# A nanobody against a pAEU601 plasmid protein

The target was the Acetobacter europaeus plasmid pAEU601 sequence, from Komagataeibacter europaeus.

Target sequence: MSFNVNDLSKDLRAFWNSNGQNTSKINANYAKRLRLALTHLYYARTQGDIAFPAPKDWRFHKLQGHENRYSIDVTGNARLHFDIVGADNGVVADITFFDPH

Starting nanobody, numbered sequentially along the chain: QVQLQESGGGLVQAGGSLRLSCAGSGRTDGIEQAAWFRQAPGKEREFVSSIYIDDGSSVYRDSVKGRFTIARDNAANAVYLQMNSLKPEDTAVYYCAAWDPSINIVYWGQGTQVTVSS

Folding the sequences together gives this model.
Amino acid sequence: MSFNVNDLSKDLRAFWNSNGQNTSKINANYAKRLRLALTHLYYARTQGDIAFPAPKDWRFHKLQGHENRYSIDVTGNARLHFDIVGADNGVVADITFFDPH
Amino acid sequence: QVQLQESGGGLVQAGGSLRLSCAGSGRTDGIEQAAWFRQAPGKEREFVSSIYIDDGSSVYRDSVKGRFTIARDNAANAVYLQMNSLKPEDTAVYYCAAWDPSINIVYWGQGTQVTVSS
């Protein structure tokens, strides 16, 4: 179990708790991609579980200038940002959805 | 039907180097990502590195970054792991894996033993 609902921003909580059905706080066109990405993070136990297997268009990477902050693309412009706390056996936490539009 | 065969393992002194190879055969055209995992006795299998077949972009576990390099040779249907500055804690069976997202199957090799003596 990599995160709980309290690790999600408020807008993501409604989406996650509805199994992707409540898109009132996110762009509905991204719902399937966002749900798949969040589900992957939910079951991940290590950085490796996030890294492989992983769709290439996620562009999973560490954010420059951060010790523990990582990014997955949901779209070309929209991102999930999250921490991996505990390195190789880490827990995903502080998950935010960043959509500049 | 994809088969993966690892080679290049062996016994090496600490500080030494080894190059592992993973040869793919069969219907490999659907493979988009490959990876190396390792498993020491009594421990869970752990991620070492991954690579995307199309452009070679790569991810490494922190403890091997700067010492290990993953590479691919698409013409040879092969993936490599160059391991430098080896430490006793790198001792494990190393497994190659390959992912075909079109059928969502991960293929695994049989593993190759790497032993690093002090």
């Amino acid at each position: 179990m990599s995160f709980n609902v309290n690790d999600l921003s408020k807008d993501l909580r409604a989406f996650w708790n509805s199994n992707g059905q409540n898109t009132s706080k996110i762009n509905a066109n991204y719902a399937k991609r966002l749900r798949l990405a969040l589900t992957h993070l939910y079951y991940a136990r290590t950085q490796g579980d996030i890294a492989f297997p992983a769709p290439k268009d996620w562009r999973f990477h560490k954010l420059q200038g951060h010790e523990n902050r990582y990014s997955i693309d949901v779209t070309g412009n929209a991102r999930l940002h999250f921490d991996i706390v505990g390195a190789d056996n880490g827990v995903v936490a502080d998950i935010t959805f960043f959509d500049p539009h | 039907q994809v088969q993966l065969q690892e080679s290049g393992g062996g016994l090496v002194q600490a500080g030494g180097s080894l190059r592992l190879s993973c040869a793919g055969s069969g219907r490999t055209d659907g493979i988009e990502q490959a990876a190396w995992f390792r498993q020491a006795p009594g421990k869970e299998r752990e991620f070492v590195s991954s690579i995307y077949i199309d452009d070679g972009s790569s991810v490494y576990r922190d403890s091997v970054k700067g010492r290990f390099t993953i590479a691919r040779d698409n013409a040879a249907n092969a993936v490599y792991l160059q391991m430098n500055s080896l430490k006793p804690e790198d001792t494990a069976v190393y497994y190659c894996a390959a992912w075909d997202p079109s059928i969502n199957i991960v293929y695994w090799g049989q593993g190759t033993q790497v032993t690093v003596s002090s």

All structures and outcomes described here are predictions from a structural model and have not been verified by measurement.

## The binder's CDR loops

The first step swapped A to K at position 34 of the binder's CDR1, and predicted affinity was about the same. Both side chains only grazed target F52, so the position seemed to matter little to recognition. The starting nanobody remained the template, the best design so far, on which each step was made.

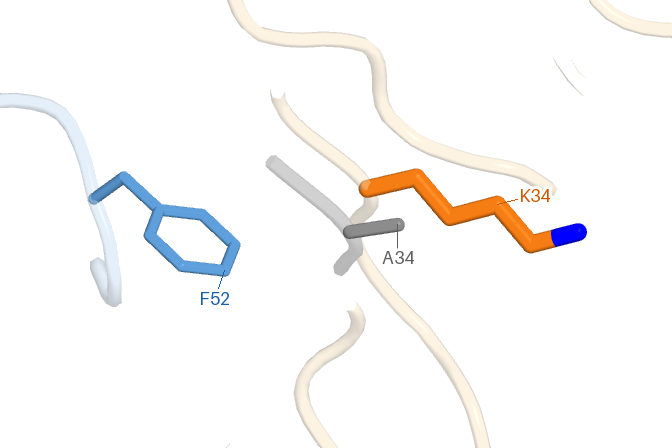
A to K at position 34 beside target F52, with the old side chain gray, the new one orange and target residues blue. In every panel, a dashed line is a polar contact in that particular model; the description keeps to bonds found in a majority of the models.

Swapping Q to F at position 33 and V to L at position 106 gave a far poorer predicted binder. Binder Q33 had hydrogen bonded to the backbone of target A51 and A54 and rested on F52, while V106, in CDR3, lay against target F52 and P53. The variant had no reliable pose. Phenylalanine cannot make those side-chain bonds, but the larger leucine may also have contributed.

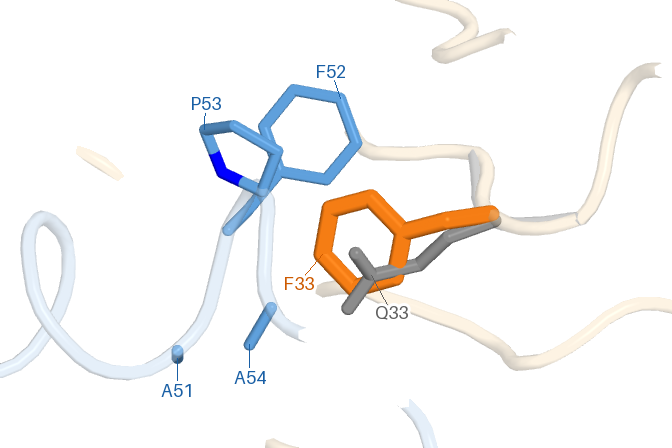
Q to F at position 33, laid onto the earlier pose, with target A51, F52, P53 and A54.

With W to Y at position 99, in CDR3, the design ranked about the same. Tryptophan had covered target F52 through P55, whereas tyrosine kept only F52 and P53. Elsewhere, binder Y52 gained a hydrogen bond to the backbone of target F60, and binder K65 approached the like-charged target K62. The large indole ring appeared dispensable.

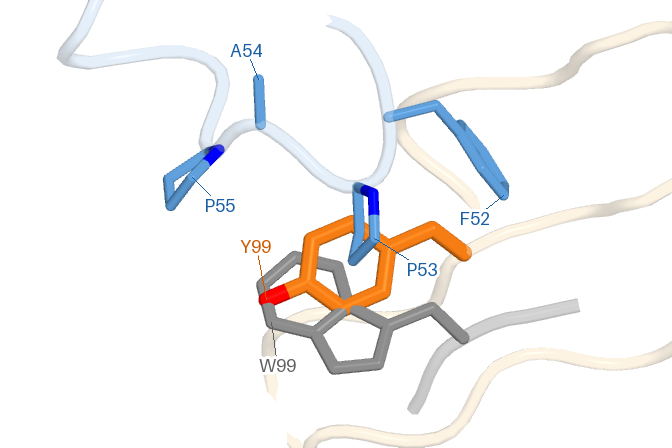
W to Y at position 99, with target F52 through P55.

Predicted affinity also held steady after D to F at position 54, in CDR2. The aspartate had formed a salt bridge with target K56, which phenylalanine scarcely reached. Binder D55 also paired with that lysine in the template, perhaps making one bridge expendable.

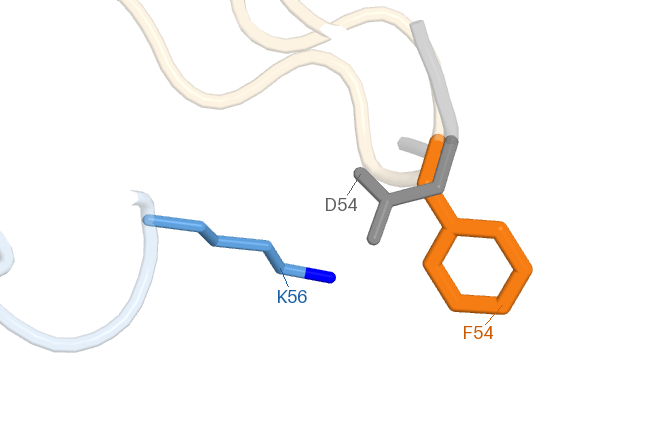
D to F at position 54, with target K56.

## The surroundings of target F52

The next step combined Q to Y at position 33 with W to M at position 99, and predicted affinity fell sharply. No dependable pose emerged. Both original residues had touched target F52, and Q33 had also bonded to the neighboring backbone. An aromatic ring at 33 had again accompanied a large loss, though never as the only swap.

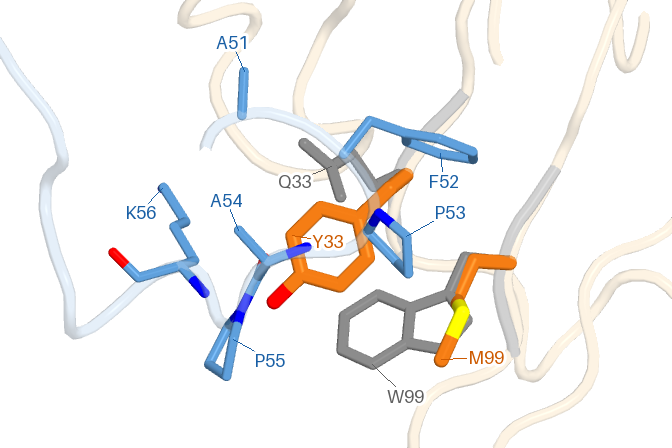
Q to Y at position 33 and W to M at position 99, laid onto the earlier pose, with target A51 through K56.

A to D at position 97, in CDR3, ranked far worse. The alanine's methyl group had sat against target F52, and the variant could not be placed with confidence. A larger, charged side chain probably suited this close, nonpolar contact badly.

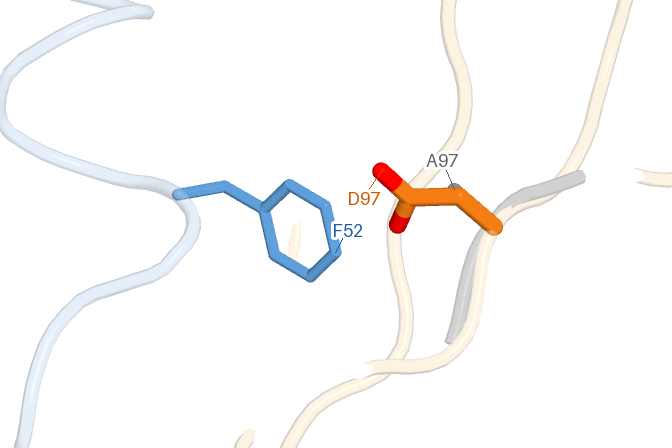
A to D at position 97, laid onto the earlier pose, with target F52.

Predicted affinity was much lower with Y to G at position 52 and A to W at position 97. Again the pose was uncertain. Glycine removed the CDR2 tyrosine that had bonded to the backbone of target A54 and leaned on K56, while tryptophan put great bulk beside target F52. Either could have been responsible.

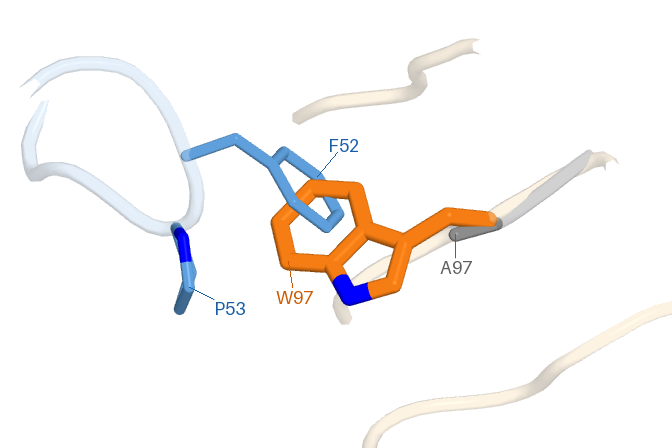
A to W at position 97, laid onto the earlier pose, with target F52 and P53.

Q to E at position 33, together with V to N at position 59 in CDR2, left the ranking essentially unchanged. Glutamate, shaped like glutamine, kept the contact with target F52 and the bond to A54 but lost the bond to A51. Valine had only brushed target Q47 and A51, whereas asparagine lay against target F60 and bonded to its backbone. Gains and losses may have canceled.

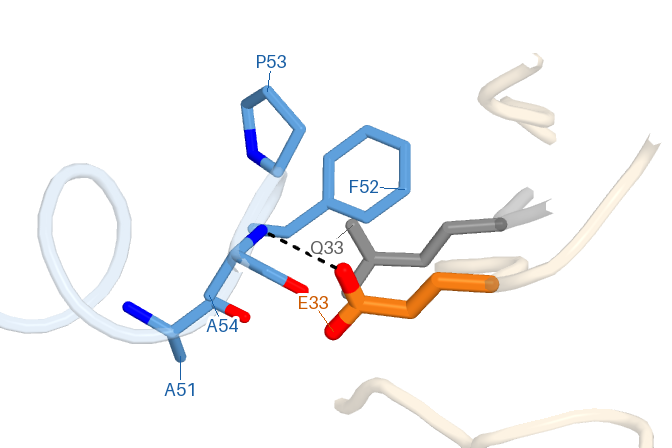
Q to E at position 33, with target A51 through A54.

Swapping S to G at position 57 and W to H at position 99 produced a better predicted binder, which became the template. In CDR2, serine's faint contact with target K56 disappeared. Histidine stayed on target F52 and P53 but gave up A54 and P55. Binder Y52 traded its bond to the backbone of target A54 for bonds to that of P55 and F60, and settled against R59. The smaller residues may have let the tyrosine reposition, but neither swap was tested alone.

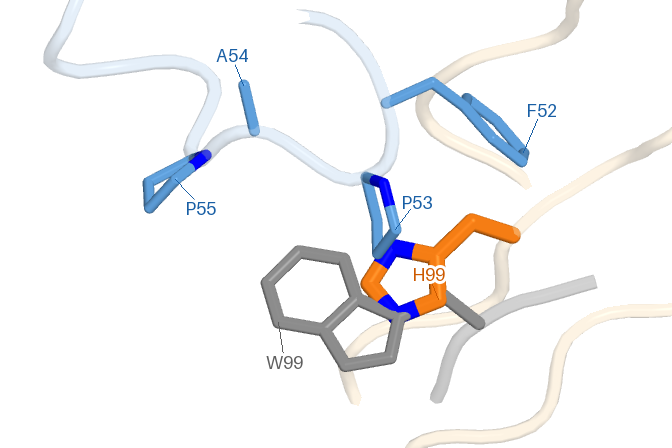
W to H at position 99, with target F52 through P55.

The pairing of A to G at position 35 with S to K at position 50 ranked far worse. Glycine nearly lost the CDR1 alanine's contact with target F52. In CDR2, where serine had hardly met the target, lysine reached F52 and bonded to the backbone of A51 and A54. However, binder Q33 lost its bond to target A51, and binder Y52 let go of target P55 and R59. The new contacts may have come at the expense of more useful ones.

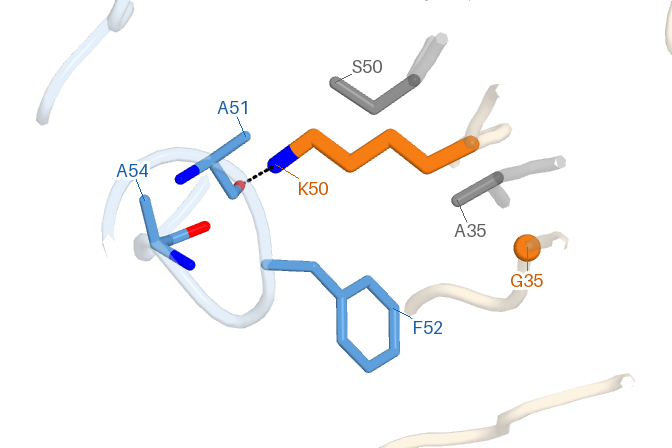
S to K at position 50 and A to G at position 35, with target A51, F52 and A54.

## CDR2 and the stretch from target K56 to F60

Predicted affinity fell with S to G at position 50 and Y to S at position 52. Neither new residue held a steady contact, so the tyrosine's backbone bonds and its packing on target K56 and R59 were gone. A new salt bridge from binder E32 to target K56 apparently did not compensate.

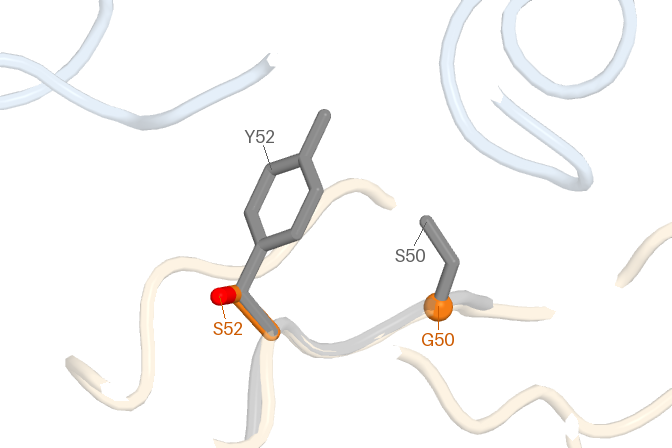
Y to S at position 52 and S to G at position 50, with the old binder laid onto the new pose and no target residue near enough to draw.

After D to Y at position 55, predicted affinity rose, and this variant became the template. The salt bridge to target K56 gave way to a ring lying against target R59, an arrangement that suits arginine's flat, charged end. Binder Y52 regained its bond to target A54 and added contact with F60, while binder E32 came to rest on target K56. This broader packing seemed to outweigh the lost charge pair.

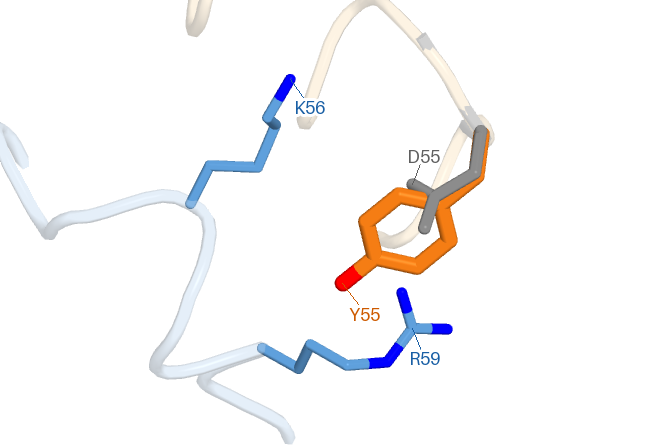
D to Y at position 55, with target K56 and R59.

V to A at position 59 made a much poorer predicted binder. The valine by now packed against target F60, and alanine did too, though framework residue F47 of the binder lost touch with target Q47. The smaller side chain may have filled the space less well, but the contacts hardly explained so large a drop.

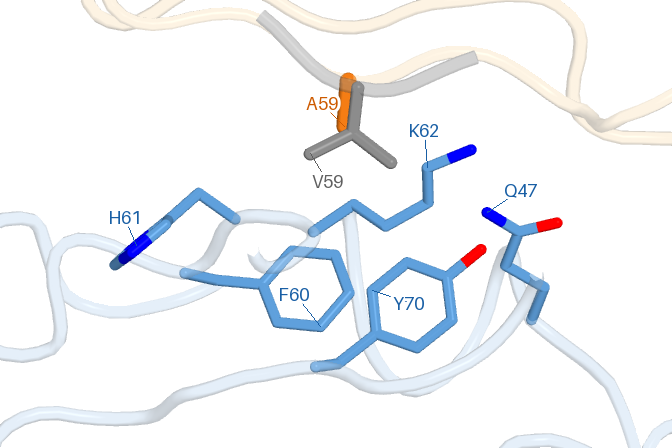
V to A at position 59, with target Q47, F60, H61, K62 and Y70.

The design ranked worse with Y to F at position 52, which removed only a hydroxyl group. Phenylalanine lay against target A54, P55 and K56, but lacked the tyrosine's bonds to the backbone of A54, P55 and F60 and its packing on R59 and F60. The hydroxyl probably anchored the ring in this part of the target.

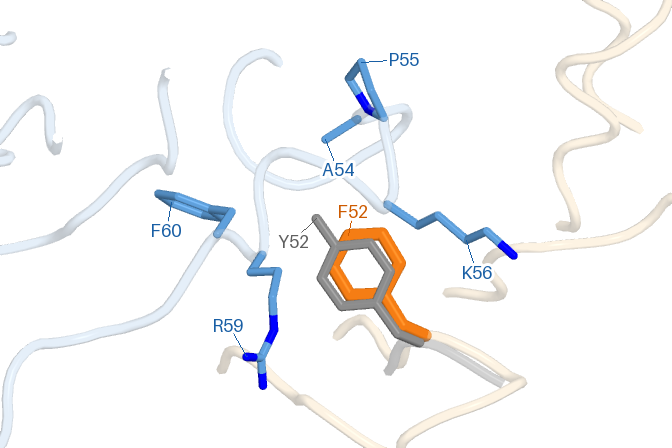
Y to F at position 52, with target A54, P55, K56, R59 and F60.

## Side chains facing target F52 through F60

Predicted affinity fell steeply on swapping A to R at position 97. The alanine had still packed on target F52, and with arginine no credible pose was found. Taken with the aspartate and tryptophan variants, this suggested a space too tight for larger residues, whatever their charge.

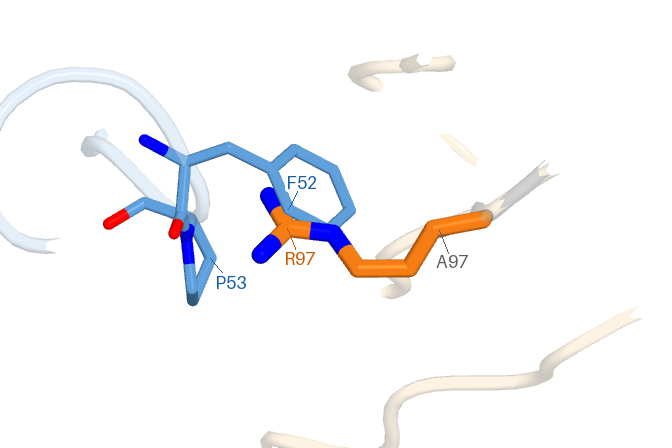
A to R at position 97, laid onto the earlier pose, with target F52 and P53.

Combining S to G at position 50 with Y to R at position 52 gave far lower predicted affinity. Glycine made no lasting contact, and arginine merely skimmed target A54 and K56, replacing none of the tyrosine's bonds. Binder Q33 also lost its bond to target A51. A positive charge near target K56 and R59 may have added to the cost, though the glycine's share was unknown.

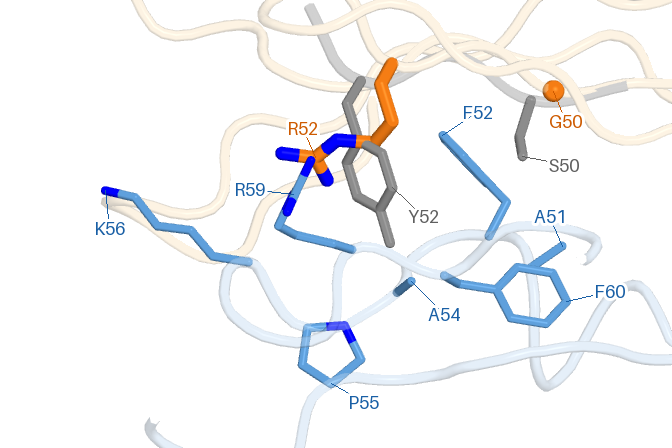
Y to R at position 52 and S to G at position 50, with target A51, F52, A54, P55, K56, R59 and F60.

With V to M at position 59, the design ranked far worse. The pose shifted, and methionine lay against target P55 and W58 instead of F60. Binder Y52 lost its contact with target R59 and its bond to F60. Since alanine had also fared badly, while asparagine was tolerated in an earlier paired swap, the site seemed to prefer roughly valine's size.

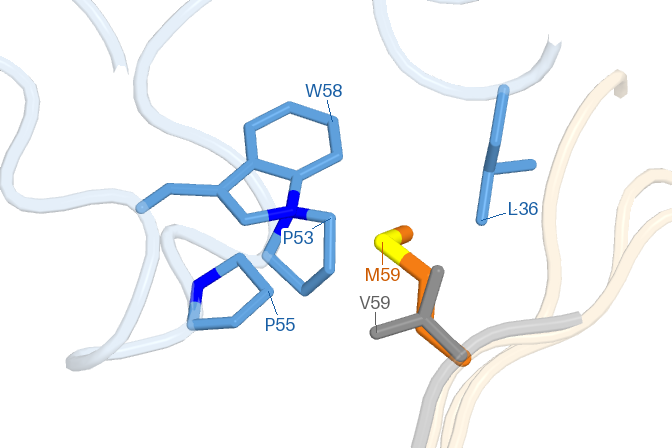
V to M at position 59, with the old binder laid onto the new pose, and target L36, P53, P55 and W58.

## The interface as a whole

The best design carried D to Y at position 55, S to G at position 57 and W to H at position 99. It was a far better predicted binder than the start, with a confidently modeled interface.

Final sequence: QVQLQESGGGLVQAGGSLRLSCAGSGRTDGIEQAAWFRQAPGKEREFVSSIYIDYGGSVYRDSVKGRFTIARDNAANAVYLQMNSLKPEDTAVYYCAAHDPSINIVYWGQGTQVTVSS

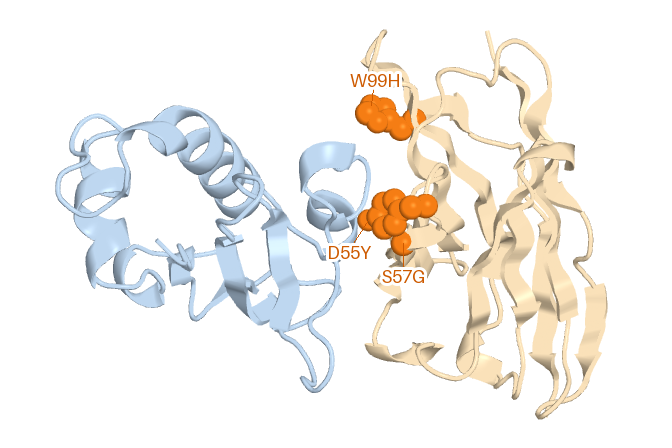
The final complex, with the target pale blue, the binder pale orange and the side chains that differ from the start as orange spheres.

The predictions favored a snug enclosure for target F52, built from binder Q33, A35, F37, A97, H99 and V106. Position 97 did best as alanine, and 33 as glutamine or the similarly shaped glutamate, bonding to the target backbone. Position 99 accepted several rings, with histidine best when paired with G57.

In CDR2, the predictions favored tyrosine at 52 for its backbone bonds, tyrosine at 55 against target R59, and a medium-sized residue at 59 against target F60. Either salt bridge to target K56 could be given up individually. Framework contacts, from binder F47 to the helix at target Q47 and from binder R61 to target D88, were retained but never probed directly.

The swaps to avoid were bulk or charge at 97, loss of the tyrosine at 52, and a much smaller or longer residue at 59. On the weaker evidence of paired swaps, the predictions also disfavored aromatic rings at 33 and lysine at 50 alongside glycine at 35.